Editing a nanobody against an Rrf2 family regulator

The surface covered by the binder lay near the C-terminus of an Rrf2 family transcriptional regulator from Paenibacillus. It was mostly helical, with some loop, and presented a mixture of charged, polar and hydrophobic side chains. The binder was a nanobody (VHH) of 113 residues, with three variable loops, CDR1 to CDR3.

Target sequence: MFCNSQFSVAVHMLAFIAKDQYDQVTSEQMAESVNTNPVVIRRILCRLARGNLVVSQPGVLGGTKLSRPAEQITLLDVYRVIEGCGAYSLHRSQPNETCTVGRNIVPVIDGIMQEAEAVIKDRLSRYTIADVLKQVLVLPQ

Starting nanobody sequence: QVQLVESGGGLVQPGRSLRLSCAASGYDSYVPSMAWYRQAPGKQRELVASILGEILKTYADSVKGRFTISRDNGKNTVYLQMNSLKPEDTAVYYCNVGATDYWGQGTQVTVSS

This is the structural model for those sequences.
């Protein structure tokens, strides 16, 4: 979340699909709007589809639509699909257990970060894709 | 059932201030999107200000620097502080909340000498 743009791009893509109200929106159309490589868009679409936020139809006339109305998709739903196990990382290997700091640091940091992530999840649960789209449309051109 | 009640309008002289409020009831939870629109006689309804959450605020160019949108923390009440009022601010002011097209009855603001 903080070190990459996958979450923000996913929200952009879902708002774009919601705005155009086409039967289906193509990955090329989304890549043009986001101004990024279509390969990046298709990777994120795969995650969104696995998380049941979009429905895609393959082929030349295929495309993507929301699986449910934009007002029923929260930013927390997107967060869970994109961030998987959470937005932060801990030590990759066990710290030195003979050191007082090394022995206990990971559970202390994990506890603090779980509290921080709970605040993020609570805040994201308050916003839907429809809320984001509405604000986008009222901003000046 | 959703209800929107605007208040705080009135007749004021140019250069004076008014504060509008809008209470949104019938919602079970926090409503992140709130806005003020206005409609002058013979004109189309136009956006005046909007707020998403508590941070992202947007204003029409004609009111920027004079009007301030705000809300109570975690409540579904939105305010519009209108300073340095001009005759061209004369309109019915409506609040709009949520992602749907719910509107209040409006409150009249008249700015004249």

All structures and effects on binding described here were computational estimates, and none was measured. Each design carried one edit to the best design so far, called the parent. Residues were numbered sequentially along each chain, not by an antibody scheme.

Once S33Y was made in CDR1, the binder was predicted to grip the target more loosely than the starting design did. Neither version could be placed reliably on the target, so no contact explained the difference. The starting design remained the parent.

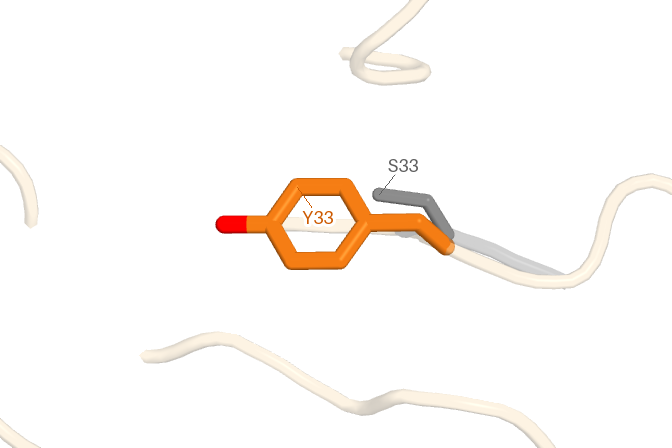
S33Y, with the old binder laid onto the new pose, the old side chain gray and the new one orange; target residues, blue in the close-ups, were too distant to draw. The close-ups each come from a single predicted structure, whose polar contacts are dashed; only those that persist from model to model count as bonds in the text.

In terms of predicted binding, S33N made the binder superior to the parent. Where the serine version had lacked a dependable pose, Asn33 hydrogen-bonded to target Asp131 and rested against both Asp131 and Lys134. Its compact, neutral amide probably suited this charged patch of helix, reaching further than serine without the bulk of tyrosine. The edit was carried forward.

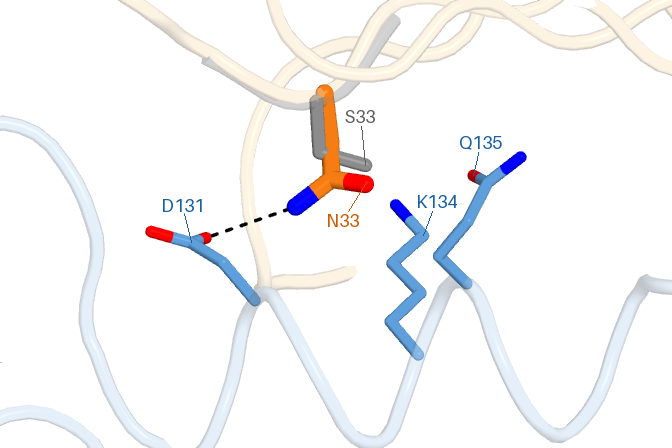
S33N, with target Asp131, Lys134 and Gln135.

With T100D in CDR3, the modelled interaction was essentially unaffected. Thr100 had only grazed target Lys134, whereas Asp100 lay near the like charge of target Glu71, and the hydrogen bond from binder Asn33 to target Asp131 was lost. Both changes looked unfavourable, so the contacts did not explain the even result. Thr100 stayed.

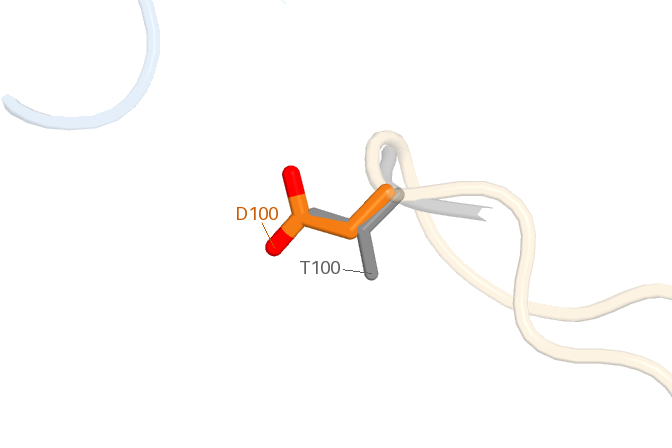
T100D, with no target residue near enough to draw.

When T100Q was evaluated, the design was predicted to bind more strongly than the parent. Gln100 merely exchanged threonine's faint contact with target Lys134 for a faint one with Glu71, but the neighbouring binder residue, Asp101, gained a salt bridge to target Lys134. The benefit may therefore have been indirect, arising from how the loop sat. This design became the parent.

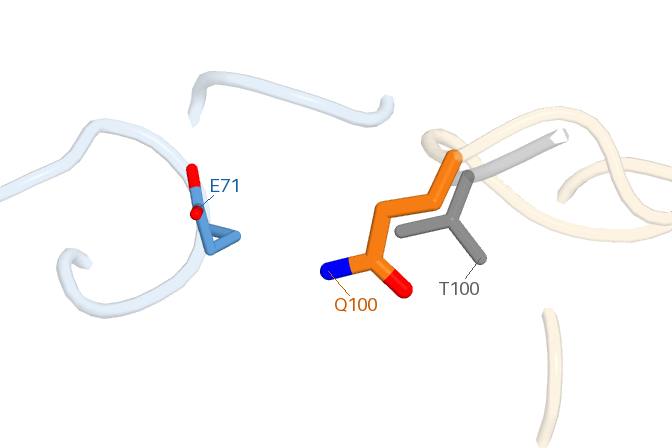
T100Q, with target Glu71.

The prediction for L52A, in CDR2, was that it bound the target far worse. Leu52 had lain against target Tyr127 and Gln135, and with alanine the binder could no longer be positioned with confidence. A lone methyl group was presumably too small to supply the packing that anchored this loop. The edit was dropped.

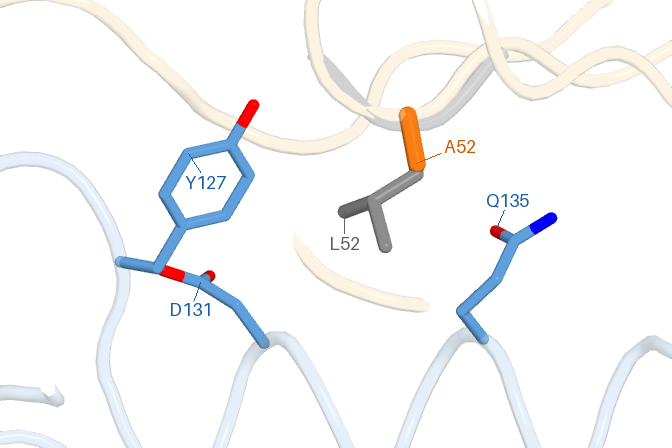
L52A laid onto the parent's pose, with target Tyr127, Asp131 and Gln135.

When L52F was made instead, predicted binding went up. Phe52 kept leucine's contacts with target Tyr127 and Gln135 and extended them to Asp131 and Val132. Binder Ser50 lost its hydrogen bond to target Gln135, but the broader nonpolar face of the ring apparently more than compensated. Phe52 joined Asn33 and Gln100 in the parent.

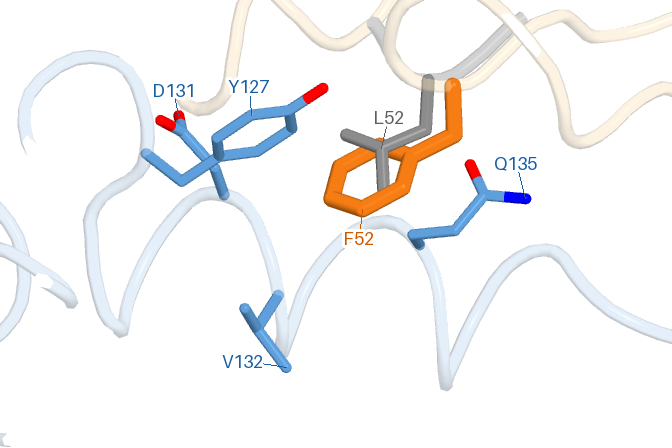
L52F, with target Tyr127, Asp131, Val132 and Gln135.

Once G98W was made in CDR3, the binder was expected to hold the target far more loosely. Gly98 had hydrogen-bonded through its backbone to target Lys134, whereas Trp98 pressed against Asp131, Lys134 and Gln135. Binder Asn33 lost its packing on this patch and its bond to the target's Asp131 backbone, turning to Gln135 instead. Binder Tyr30 gained contact with target Tyr127, and binder Glu54 a salt bridge to target Arg123. The large indole seemed to have shifted the interface, and the new contacts did not repay the losses. Gly98 was retained.

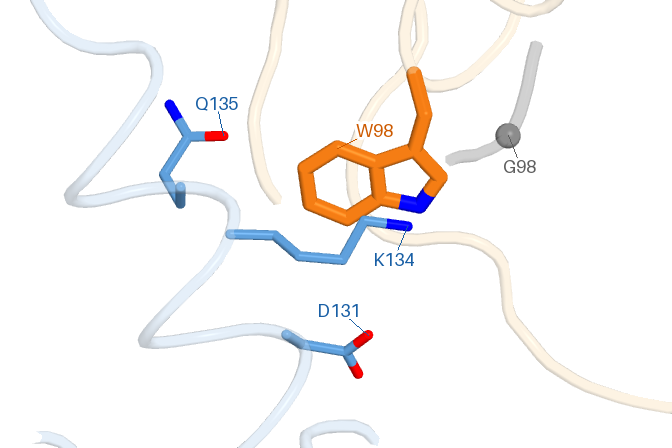
G98W, with the old binder laid onto the new pose beside target Asp131, Lys134 and Gln135.

In computed binding, the CDR3 edit D101S left the binder on par with the parent. The salt bridge from Asp101 to target Lys134 became a hydrogen bond from Ser101, which suggested that a neutral polar partner could serve the lysine about as well as a charged one here. With nothing gained, Asp101 stayed.

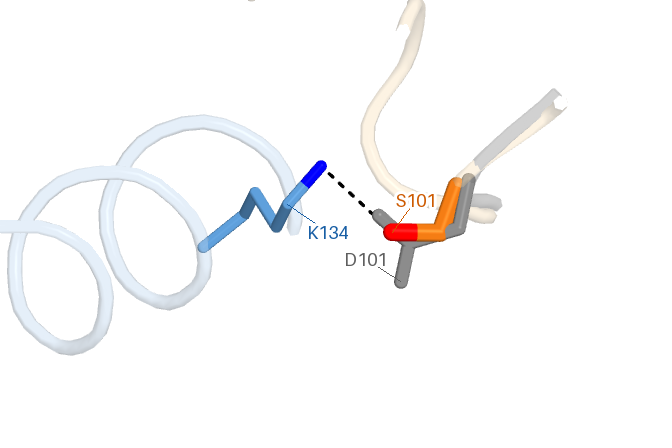
D101S, with target Lys134.

With F52H, the predicted interaction was strongly disfavoured. Phenylalanine had covered target Tyr127, Asp131, Val132 and Gln135, while the histidine design had no trustworthy placement. Histidine is also aromatic, but smaller and more polar, so a flat ring alone appeared insufficient. The parent kept Phe52.

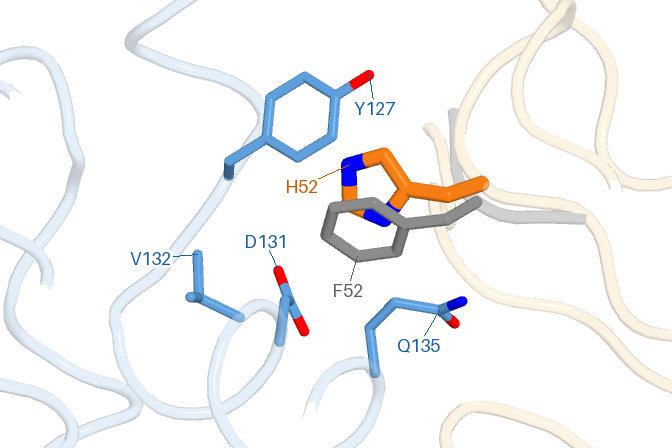
F52H laid onto the parent's pose, with target Tyr127, Asp131, Val132 and Gln135.

On evaluation, T58L in CDR2 was predicted to bind about as strongly as the parent. Threonine and leucine both leaned on target Leu139, in the loop beyond the helix. The larger, more hydrophobic side chain found no new partner, which may be why it added nothing, and it was not kept.

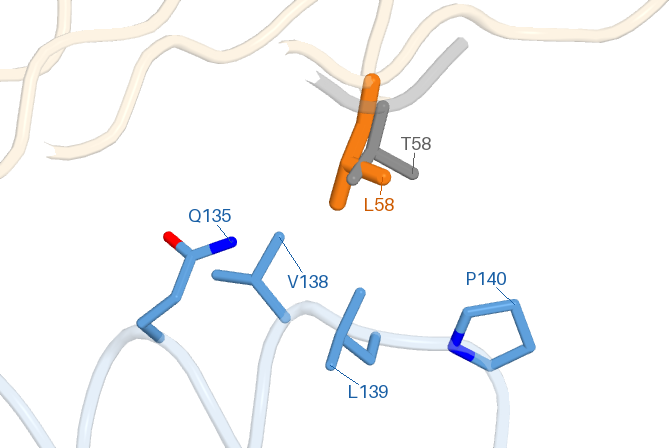
T58L, with target Gln135, Val138, Leu139 and Pro140.

For G98D, the computed result was much poorer binding. Asp98 formed a salt bridge with target Lys134 in place of glycine's backbone hydrogen bond. As with tryptophan, however, binder Asn33 lost its bond to the backbone of target Asp131 and its packing against Asp131 and Lys134. That two such different side chains caused the same losses suggested that position 98 had little room, even for a complementary charge. The edit was discarded.

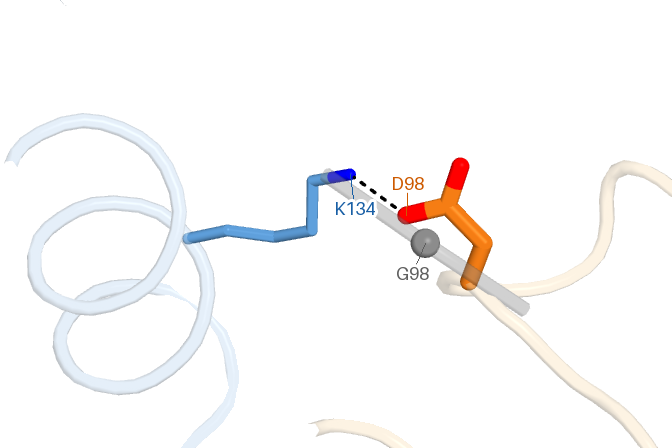
G98D, with target Lys134.

When A99G was made in CDR3, predicted binding fell sharply. Ala99 had sat against target Ala130, whereas Gly99 only brushed Lys134. Binder Asn33 also lost its packing against target Asp131 and Lys134, and binder Asn96 its hydrogen bond to that lysine. Removing the methyl group probably both emptied a small contact and made the loop more flexible. Ala99 stayed.

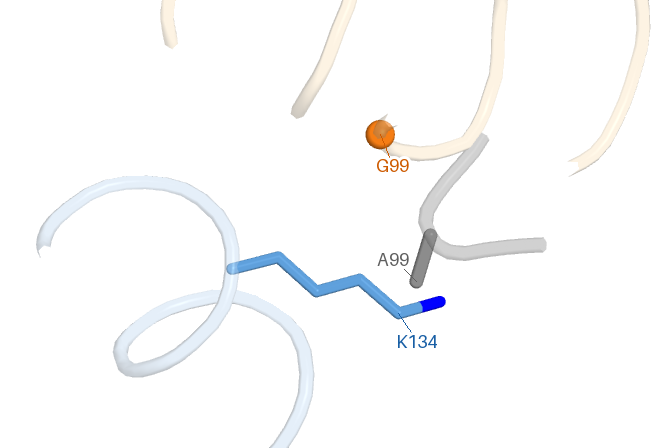
A99G, with the old binder laid onto the new pose beside target Lys134.

Once P32M was made in CDR1, the modelled grip was looser than the parent's. Pro32 had rested on target Tyr127 and Asp131. Met32 kept these partners and also reached target Arg126, but binder Tyr30 lost its own contact with that arginine. The flexible methionine may have displaced its neighbour while giving up proline's restraint on the backbone. The parent was unchanged.

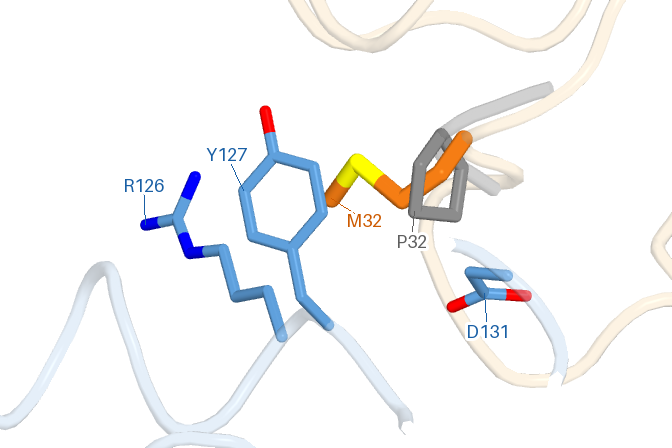
P32M, with target Arg126, Tyr127 and Asp131.

In terms of expected binding, F52I made the binder far inferior to the parent. Ile52 touched target Tyr127 and Gln135 but no longer Asp131 or Val132, and binder Leu56 came away from target Gln135. New hydrogen bonds to that glutamine from binder Asn33 and Ser50 did not make up the difference. Like leucine, isoleucine seemed unable to cover the surface spanned by the phenyl ring, and Phe52 remained.

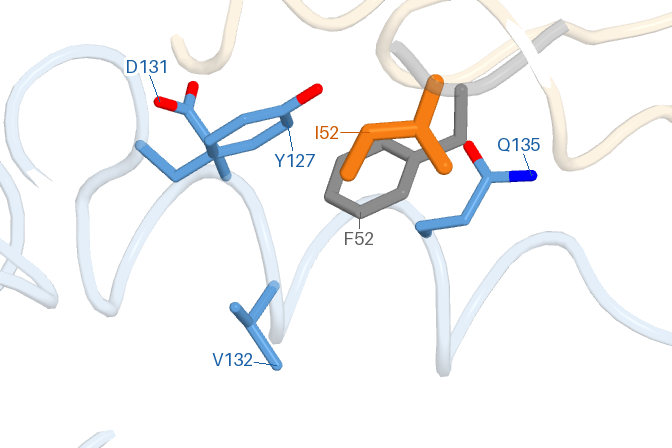
F52I, with target Tyr127, Asp131, Val132 and Gln135.

With N33P, the computed interaction was heavily disfavoured. Pro33 still lay against target Asp131 and Lys134, but it had no donor to replace asparagine's hydrogen bond to the Asp131 backbone. Binder Pro32 also lost contact with target Tyr127 and Asp131, while binder Val31 met target Arg126. Consecutive prolines may have reshaped CDR1, so the missing bond need not have been the only cause. Asn33 was kept.

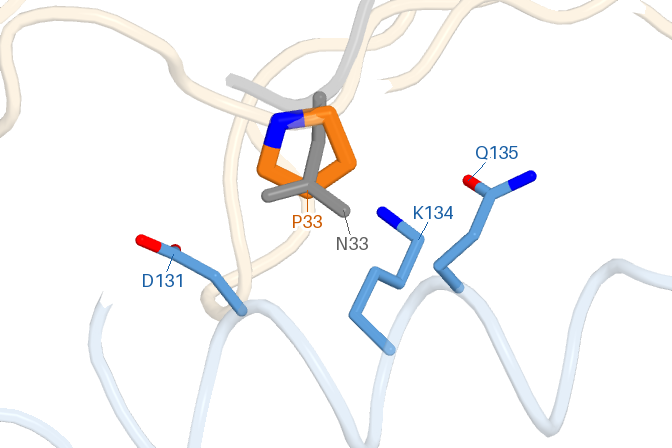
N33P, with target Asp131, Lys134 and Gln135.

When S50R in CDR2 was evaluated, the design was predicted to bind much more weakly. Ser50 had lightly touched target Gln135 and Val138. Arg50 settled against Val138, and binder Glu54 gained a salt bridge to target Arg123. However, binder Phe52 lost target Val132, and binder Asn33 lost its packing against target Asp131 and Lys134. The long, charged side chain probably pushed these central contacts apart, and the edit was set aside.

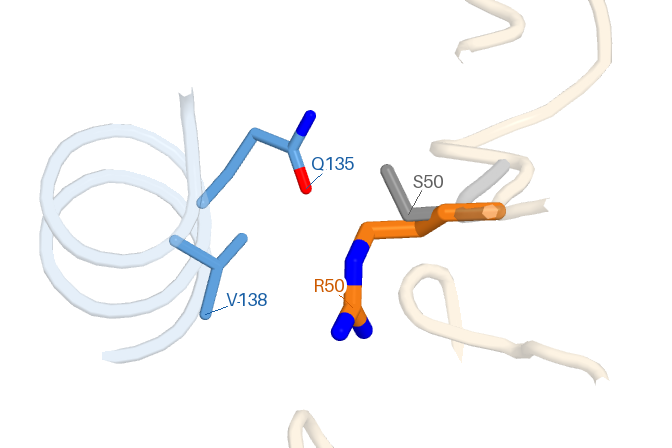
S50R, with target Gln135 and Val138.

When P32V was made, predicted binding went down. Val32 contacted target Tyr127 and Asp131 just as proline had, so the contacts offered no explanation. Taken with methionine, the result suggested that proline helped by holding CDR1 in shape, and Pro32 stayed.

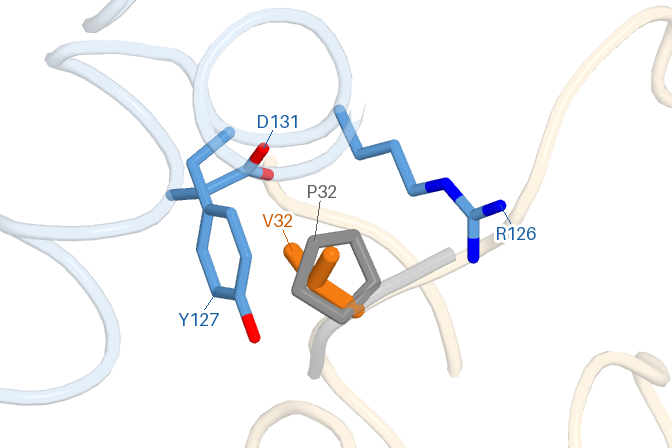
P32V, with target Arg126, Tyr127 and Asp131.

The best design overall carried S33N, L52F and T100Q. It was predicted to bind far better than the starting nanobody, and its interface was modelled with confidence.

Final nanobody sequence: QVQLVESGGGLVQPGRSLRLSCAASGYDSYVPNMAWYRQAPGKQRELVASIFGEILKTYADSVKGRFTISRDNGKNTVYLQMNSLKPEDTAVYYCNVGAQDYWGQGTQVTVSS

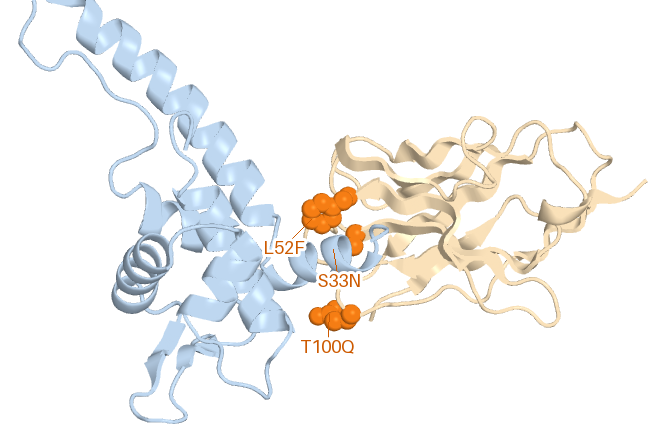
The whole final complex, with the target pale blue, the binder pale orange and the side chains changed by S33N, L52F and T100Q as orange spheres.

The predictions favoured a binder fitted closely around target Tyr127, Asp131, Lys134 and Gln135. Binder position 52 did best with a broad hydrophobic ring, phenylalanine, and position 33 with a compact amide able to bond to the backbone of target Asp131. Proline was preferred at 32, glycine at 98 and alanine at 99. Target Lys134 was met by polar groups from binder Asn96, the Gly98 backbone and position 101, where aspartate and serine served about equally, and glutamine at 100 seemed to assist this arrangement. Binder Tyr30, framework Leu47, Leu56 and Thr58 completed the interface against target Arg126, Val138, Gln135 and Leu139 respectively. Of these only position 58 was varied, and it tolerated leucine.

The predictions argued against smaller or more polar residues at binder position 52, side chains at 98, arginine at 50, tyrosine or proline at 33, glycine at 99 and the loss of proline at 32. A new salt bridge or a larger side chain did not improve predicted binding when it came at the expense of the close fit of binder Asn33 and Phe52.